User: What surface does this minibinder cover on the sulfurtransferase TusA from Micrococcales?

Expert: A patch made of helices and an adjoining loop, mixing hydrophobic and charged side chains. Every structure and outcome here is computed, and none is measured in an assay.

User: The target is: MSTPGACGASDGGSTGRSPTGEPSVVEESSVEESPTTVDARGARCPMPVIMVARAAASLPGGSLVTLIATDPAARHDVPAWARIRGHVVVDDSPAPSRPDEVRITVRLSEHG

The starting binder is: SIDEEVVKFIKELKDGKKSFPELYKFVKKNKKKINVDFFKKVGKKFGLSELVEIIIDDLFLNQ

Computed backbone of the complex, before any changes:
């Protein structure tokens, strides 16, 4: 018996149960793998663009990263960064409840 | 020297006195004179490796 299941010792040893194994549905998945939001409010240039670049480096291509910042330089820095990396700015509208904040959403290319 | 200017620019970038596009333009303007390894080391020293690598990748590798 050389191949235990991925879970180790638990081979589905429940007996007499109909197929009730509700699949391991990840309920709150949006909590763990939601689009990455980088909160850079209060940070001065260049910290907002550093923070978003750092987050992007750890994410696969196609991911969305949203920056929230209060330094107006981020409005310029982040799109410039995205252009250099080949990312696409998909939204740069401020949040309706916080119109004074810079909010930029970028879709990452595979180049990171 | 260009190395001293790189250190100064990165310090000012860290302090918020320079912007990322300004650093990019500076490096692009001085591409032939900039020591890439030194630029990387200074960026790492000031916690700006991400930005420095982006610029190197675009200006020195992605050409």
């Amino acid at each position: 018996m050389s191949t235990p299941g991925a879970c180790g010792a638990s081979d589905g040893g429940s007996t007499g149960r109909s197929p009730t194994g509700e699949p391991s549905v990840v309920e709150e998945s949006s909590v763990e793998e939601s689009p990455t939001t980088v909160d850079a409010r209060g940070a001065r240039c260049p910290m907002p663009v550093i923070m978003v670049a750092r987050a992007a480096a750890s994410l696969p291509g196609g991911s969305l990263v949203t920056l929230i910042a209060t330094d107006p330089a981020a409005r310029h820095d982040v799109p410039a960064w995205a252009r250099i990396r080949g990312h696409v700015v998909v939204d740069d509208s401020p949040a309706p409840s916080r119109p004074d904040e810079v909010r930029i959403t970028v879709r990452l290319s595979e180049h990171g | 020297s260009i190395d001293e200017e790189v250190v100064k620019f990165i310090k000012e970038l860290k302090d918020g006195k320079k912007s990322f596009p300004e650093l990019y333009k500076f490096v692009k303007k001085n591409k032939k004179k900039i020591n890439v390894d030194f630029f990387k080391k200074v960026g790492k020293k000031f916690g700006l490796s991400e930005l420095v690598e982006i610029i190197i990748d675009d200006l020195f590798l992605n050409q």

What does V6I do, in the binder's first helix?

Expert: The start has no reliable pose, so Val6 has no known contacts. The modelled interface is essentially unchanged. The extra carbon settles no pose, and the start remains the working design.

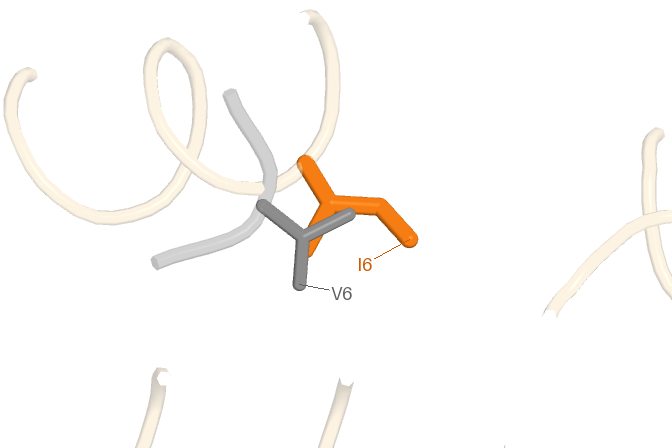
V6I has no target residue near enough to draw; close-ups show old side chains in gray, new ones in orange and target residues in blue. Throughout, dashed lines are the polar contacts of just the one model drawn; some don't hold up in repeat predictions, and the text doesn't count them.

User: What about F20W in helix 2 with E50K in helix 4?

Expert: Neither Phe20 nor Glu50 has assignable partners. The modelled interface deteriorates. With docking still uncertain, neither the larger ring nor the reversed charge can be blamed.

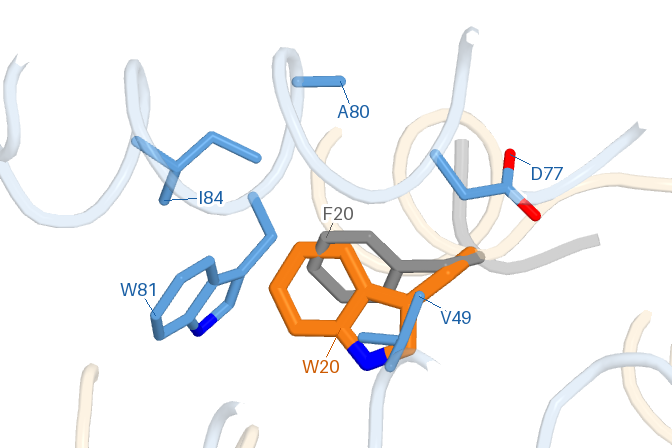
F20W with target Val49, Asp77, Ala80, Trp81 and Ile84.

User: And E50Q with D57A?

Expert: These remove two acids from helix 4, both without known contacts. Again the modelled interface deteriorates, and there is no dependable pose to explain why.

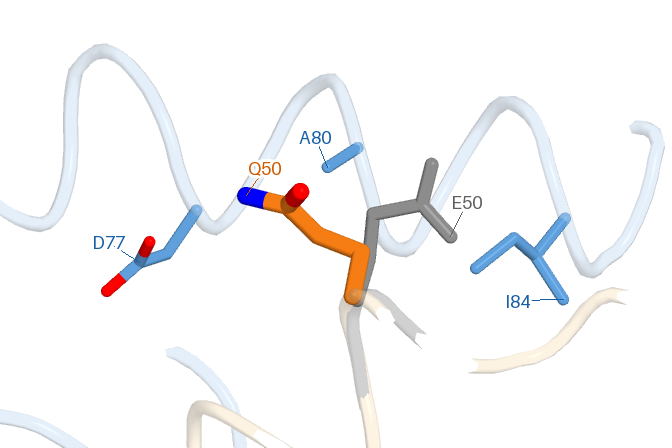
E50Q, with the old binder laid onto the new pose, beside target Asp77, Ala80 and Ile84.

User: What does P21H do?

Expert: It replaces a helix 2 proline with no established partners. The modelled interface improves, and this mutant becomes the working design. A credible pose appears, with His21 resting against target His76 and making two hydrogen bonds to Asp77, one through the backbone. Proline has no amide hydrogen or polar side chain, so gaining donors probably anchors the helix.

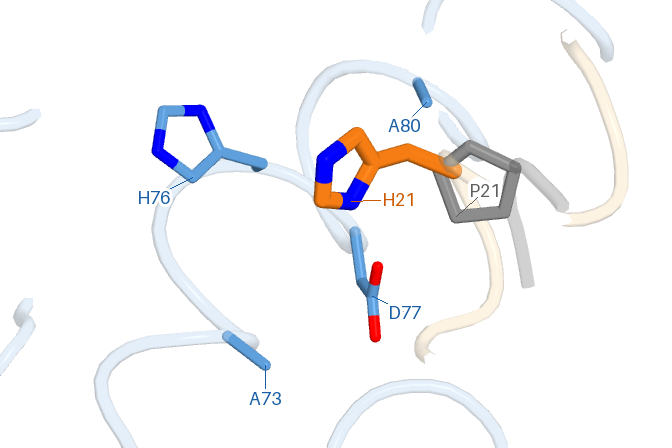
P21H with target Ala73, His76, Asp77 and Ala80.

User: How about L13Y, E50K and I54V together?

Expert: Binder Leu13, in helix 1, lies against target Pro46. Glu50 forms a salt bridge with Arg54, and Ile54, in helix 4, touches Ile84. The modelled interface deteriorates sharply, leaving no reliable pose. Lysine facing arginine may be repulsive, but the other swaps could also contribute.

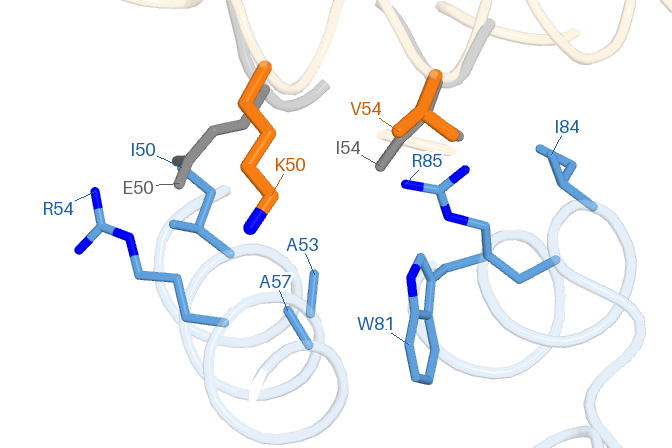
I54V and E50K, laid onto the earlier pose, with target Ala53, Arg54, Trp81 and Ile84.

User: And L51W?

Expert: Leu51, in helix 4, nestles against target Pro46, Val49 and Ile50. This swap makes the modelled interface deteriorate severely. The docking becomes uncertain, probably because tryptophan is too bulky for a spot that leucine already fills.

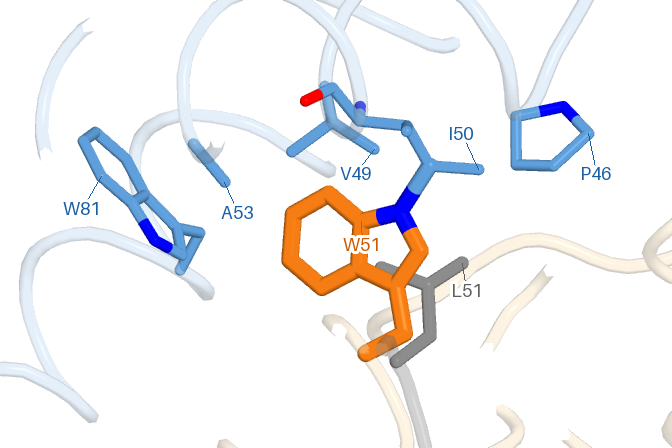
L51W with target Pro46, Val49, Ile50, Ala53 and Trp81.

User: What happens with F20T and L48F?

Expert: Phe20 lies against target Asp77, Ala80, Trp81 and Ile84, with a backbone hydrogen bond to Asp77. Leu48, in helix 4, grazes Pro46 and Ile50. The modelled interface deteriorates greatly, and the pose is lost. Threonine likely covers too little of the ring's hydrophobic patch, though Phe48 might also crowd the edge.

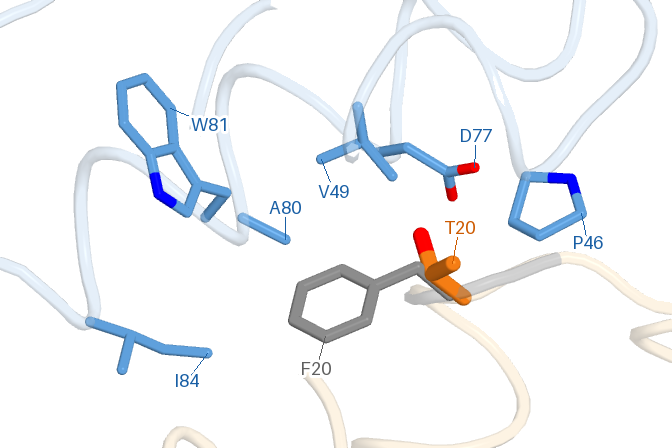
F20T, laid onto the earlier pose, with target Asp77, Ala80, Trp81 and Ile84.

User: And S19F with F20D?

Expert: Ser19, in the loop before helix 2, brushes target Cys45, Ala73 and Asp77, beside Phe20's contacts. Here the modelled interface deteriorates badly, with no settled pose. Aspartate would bring negative charge against Asp77 and nonpolar neighbours, a plausible cause that cannot be separated from the new ring at 19.

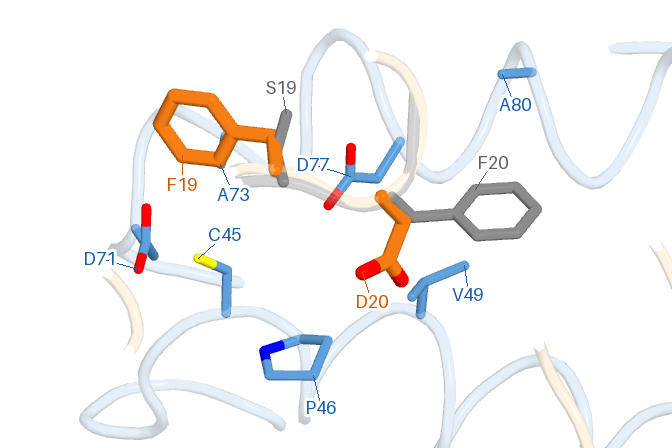
F20D and S19F, laid onto the earlier pose, with target Cys45, Ala73, Asp77 and Ala80.

User: What does I54W do?

Expert: Ile54 touches only target Ile84. With tryptophan, the modelled interface improves, and the swap joins the working design. Trp54 reaches target Val49, Ala53, Trp81 and Arg85 instead, while binder Leu51 gives up Val49. The broad ring probably fills hydrophobic space that isoleucine leaves open.

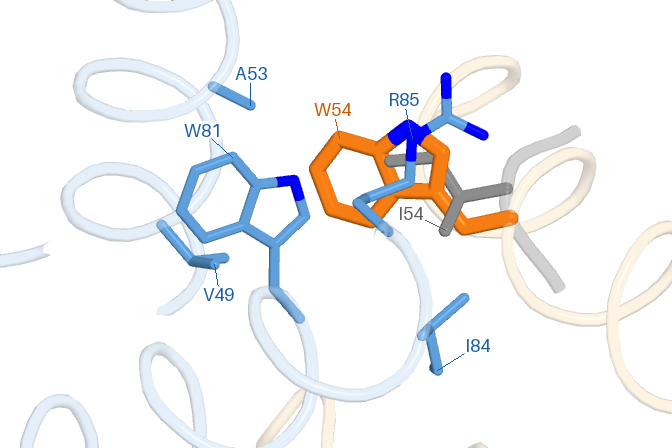
I54W with target Val49, Ala53, Trp81, Ile84 and Arg85.

User: How about I2M, E4R and K11R?

Expert: All three positions lie in helix 1, with no lasting target contact. The modelled interface improves, so all three swaps are kept. The new residues make no lasting contact either, leaving the gain unexplained.

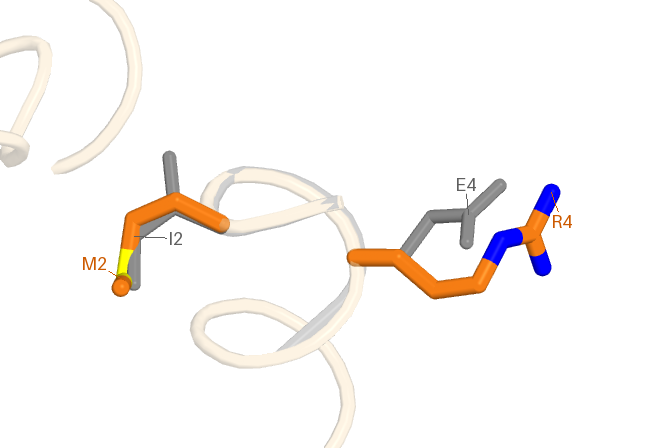
I2M and E4R, with no target residue near enough to draw.

User: And I55V with L61I?

Expert: Ile55 and Leu61, in helix 4, do not consistently touch the target. The modelled interface improves, and both swaps carry forward. Their replacements also stay off the target. Subtler packing within the binder might be responsible, but the contacts cannot say.

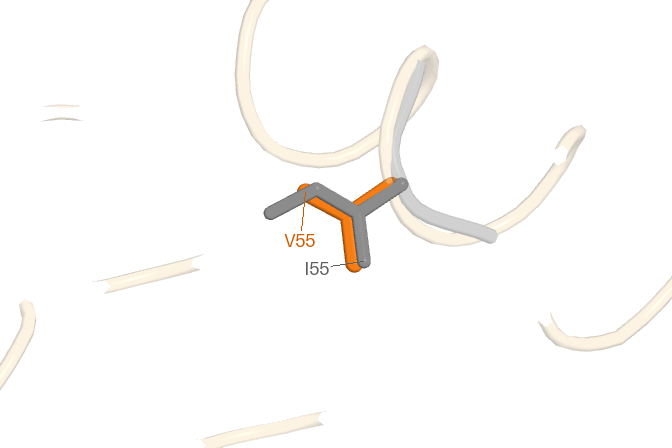
I55V, with no target residue near enough to draw.

User: What about D15Q and K40R?

Expert: Asp15, in helix 1, skims target Arg44, while Lys40, in helix 3, has no regular partner. With this pair the modelled interface improves, giving a new working design. Neither new residue holds a target contact, but binder Glu50 gains packing against Arg54. A small shift in seating may explain it, and neither swap can take sole credit.

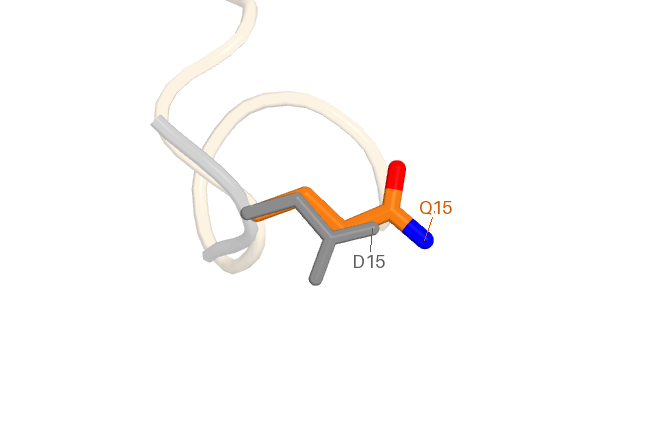
D15Q, with no target residue near enough to draw.

User: And S19Y?

Expert: Ser19 lightly touches target Cys45, Ala73 and Asp77. The modelled interface deteriorates. Tyr19 presses on Cys45 and Ala73 but loses Asp77, so closer packing is no guarantee of a gain. A large ring may disturb the neighbouring hydrogen bonds, which would also fit the mutant containing S19F.

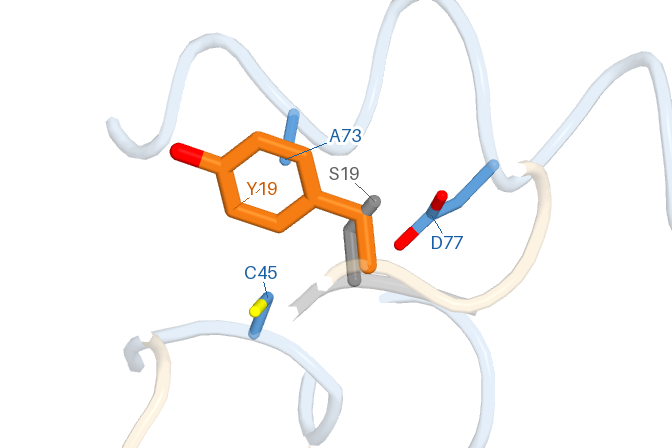
S19Y with target Cys45, Ala73 and Asp77.

User: What do H21Q, E50W and L51V do together?

Expert: His21 holds target His76 and Asp77, Glu50 pairs with Arg54, and Leu51 covers Pro46 and Ile50. The modelled interface deteriorates steeply, and no trustworthy pose remains. Losing the histidine ring, the salt bridge or leucine's reach could each contribute.

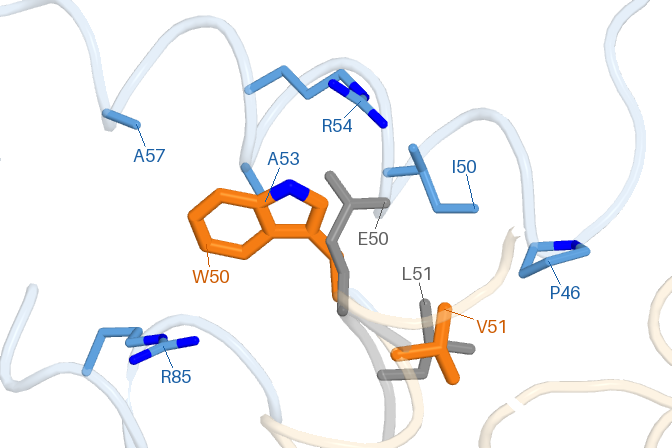
E50W and L51V with target Pro46, Ile50, Ala53 and Arg54.

User: And K18E?

Expert: Lys18, in the loop before helix 2, only grazes target Cys45. The modelled interface deteriorates markedly. Glu18 grazes the same residue, so contacts do not explain the drop. One possibility is that negative charge is unwelcome in a loop approaching target Asp77.

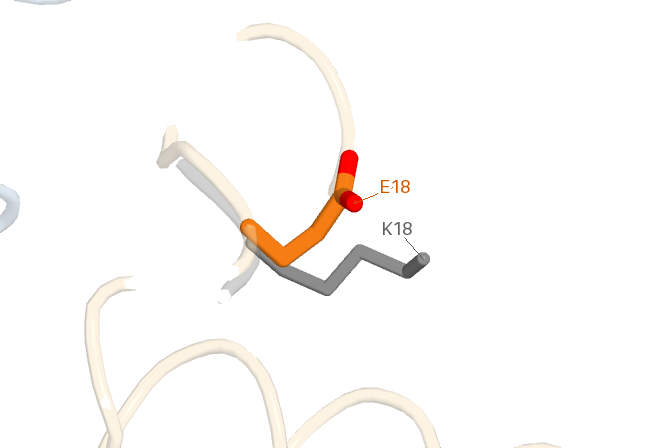
K18E, with no target residue near enough to draw.

User: How about G16W with F20I?

Expert: Gly16, in that loop, brushes target Cys45, and Phe20 spans Asp77, Ala80, Trp81 and Ile84. The modelled interface deteriorates heavily, losing its defined pose. Isoleucine may be a poor substitute for a flat ring, or the loop may need glycine's flexibility.

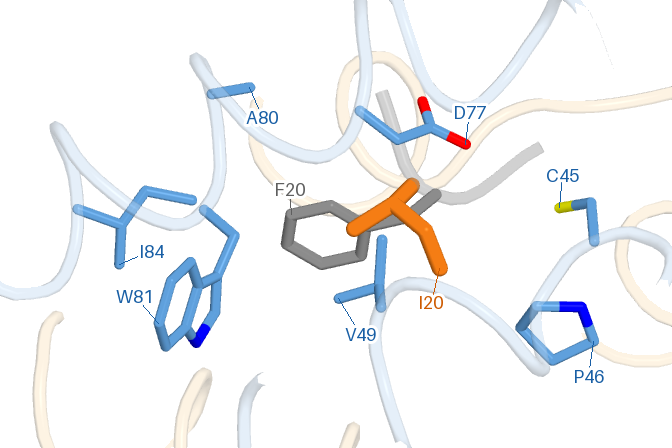
F20I with target Asp77, Ala80, Trp81 and Ile84.

User: And F20Y, E50Q and L51V?

Expert: Phe20 occupies that same patch, Glu50 bridges to target Arg54, and Leu51 meets Pro46 and Ile50. Although the swaps are conservative, the modelled interface deteriorates drastically, with no convincing pose. A buried hydroxyl, a missing charge and a shorter side chain are all possible causes.

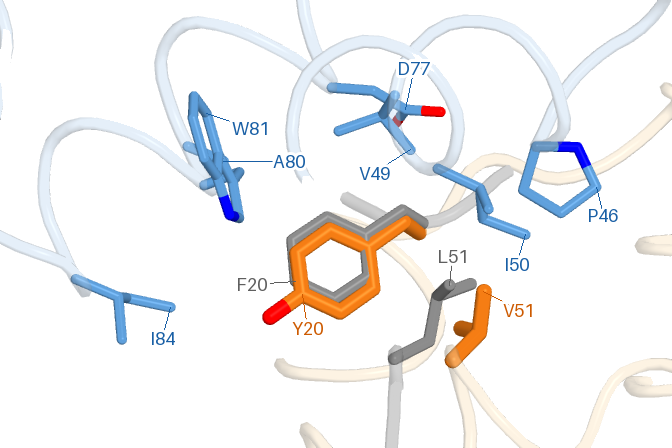
F20Y and L51V with target Pro46, Ile50, Asp77 and Trp81.

User: Which design comes out best, and what does this target want?

Expert: The best carries I2M, E4R, K11R, D15Q, P21H, K40R, I54W, I55V and L61I. Its modelled interface is confidently placed and greatly improved over the start.

Its sequence is: SMDREVVKFIRELKQGKKSFHELYKFVKKNKKKINVDFFRKVGKKFGLSELVEWVIDDLFINQ

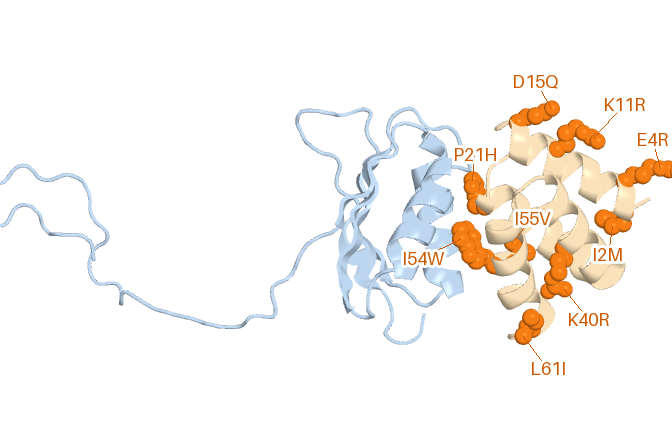
The final complex, with the target pale blue, the binder pale orange and side chains that differ from the start as orange spheres.

The predictions favor a binder that engages through helices 2 and 4. The clearest gains, each from a lone swap, are histidine at 21, hydrogen bonding to target Asp77, and tryptophan at 54, covering Val49, Ala53 and Trp81.

They also favor keeping phenylalanine at 20 against target Ala80, Trp81 and Ile84, leucine at 51 against Pro46 and Ile50, and glutamate at 50 opposite Arg54. Every mutant altering these fares worse, although positions 20 and 50 never change alone. Around them, binder Leu13 meets Pro46, Tyr24 and Asp58 meet Ile84, and Asp57 forms a salt bridge with Arg85.

The predictions argue against tryptophan at 51, a large ring at 19 and glutamate at 18. Bulk appears to help where the target leaves room, as at 54, and to hurt where the fit is already close.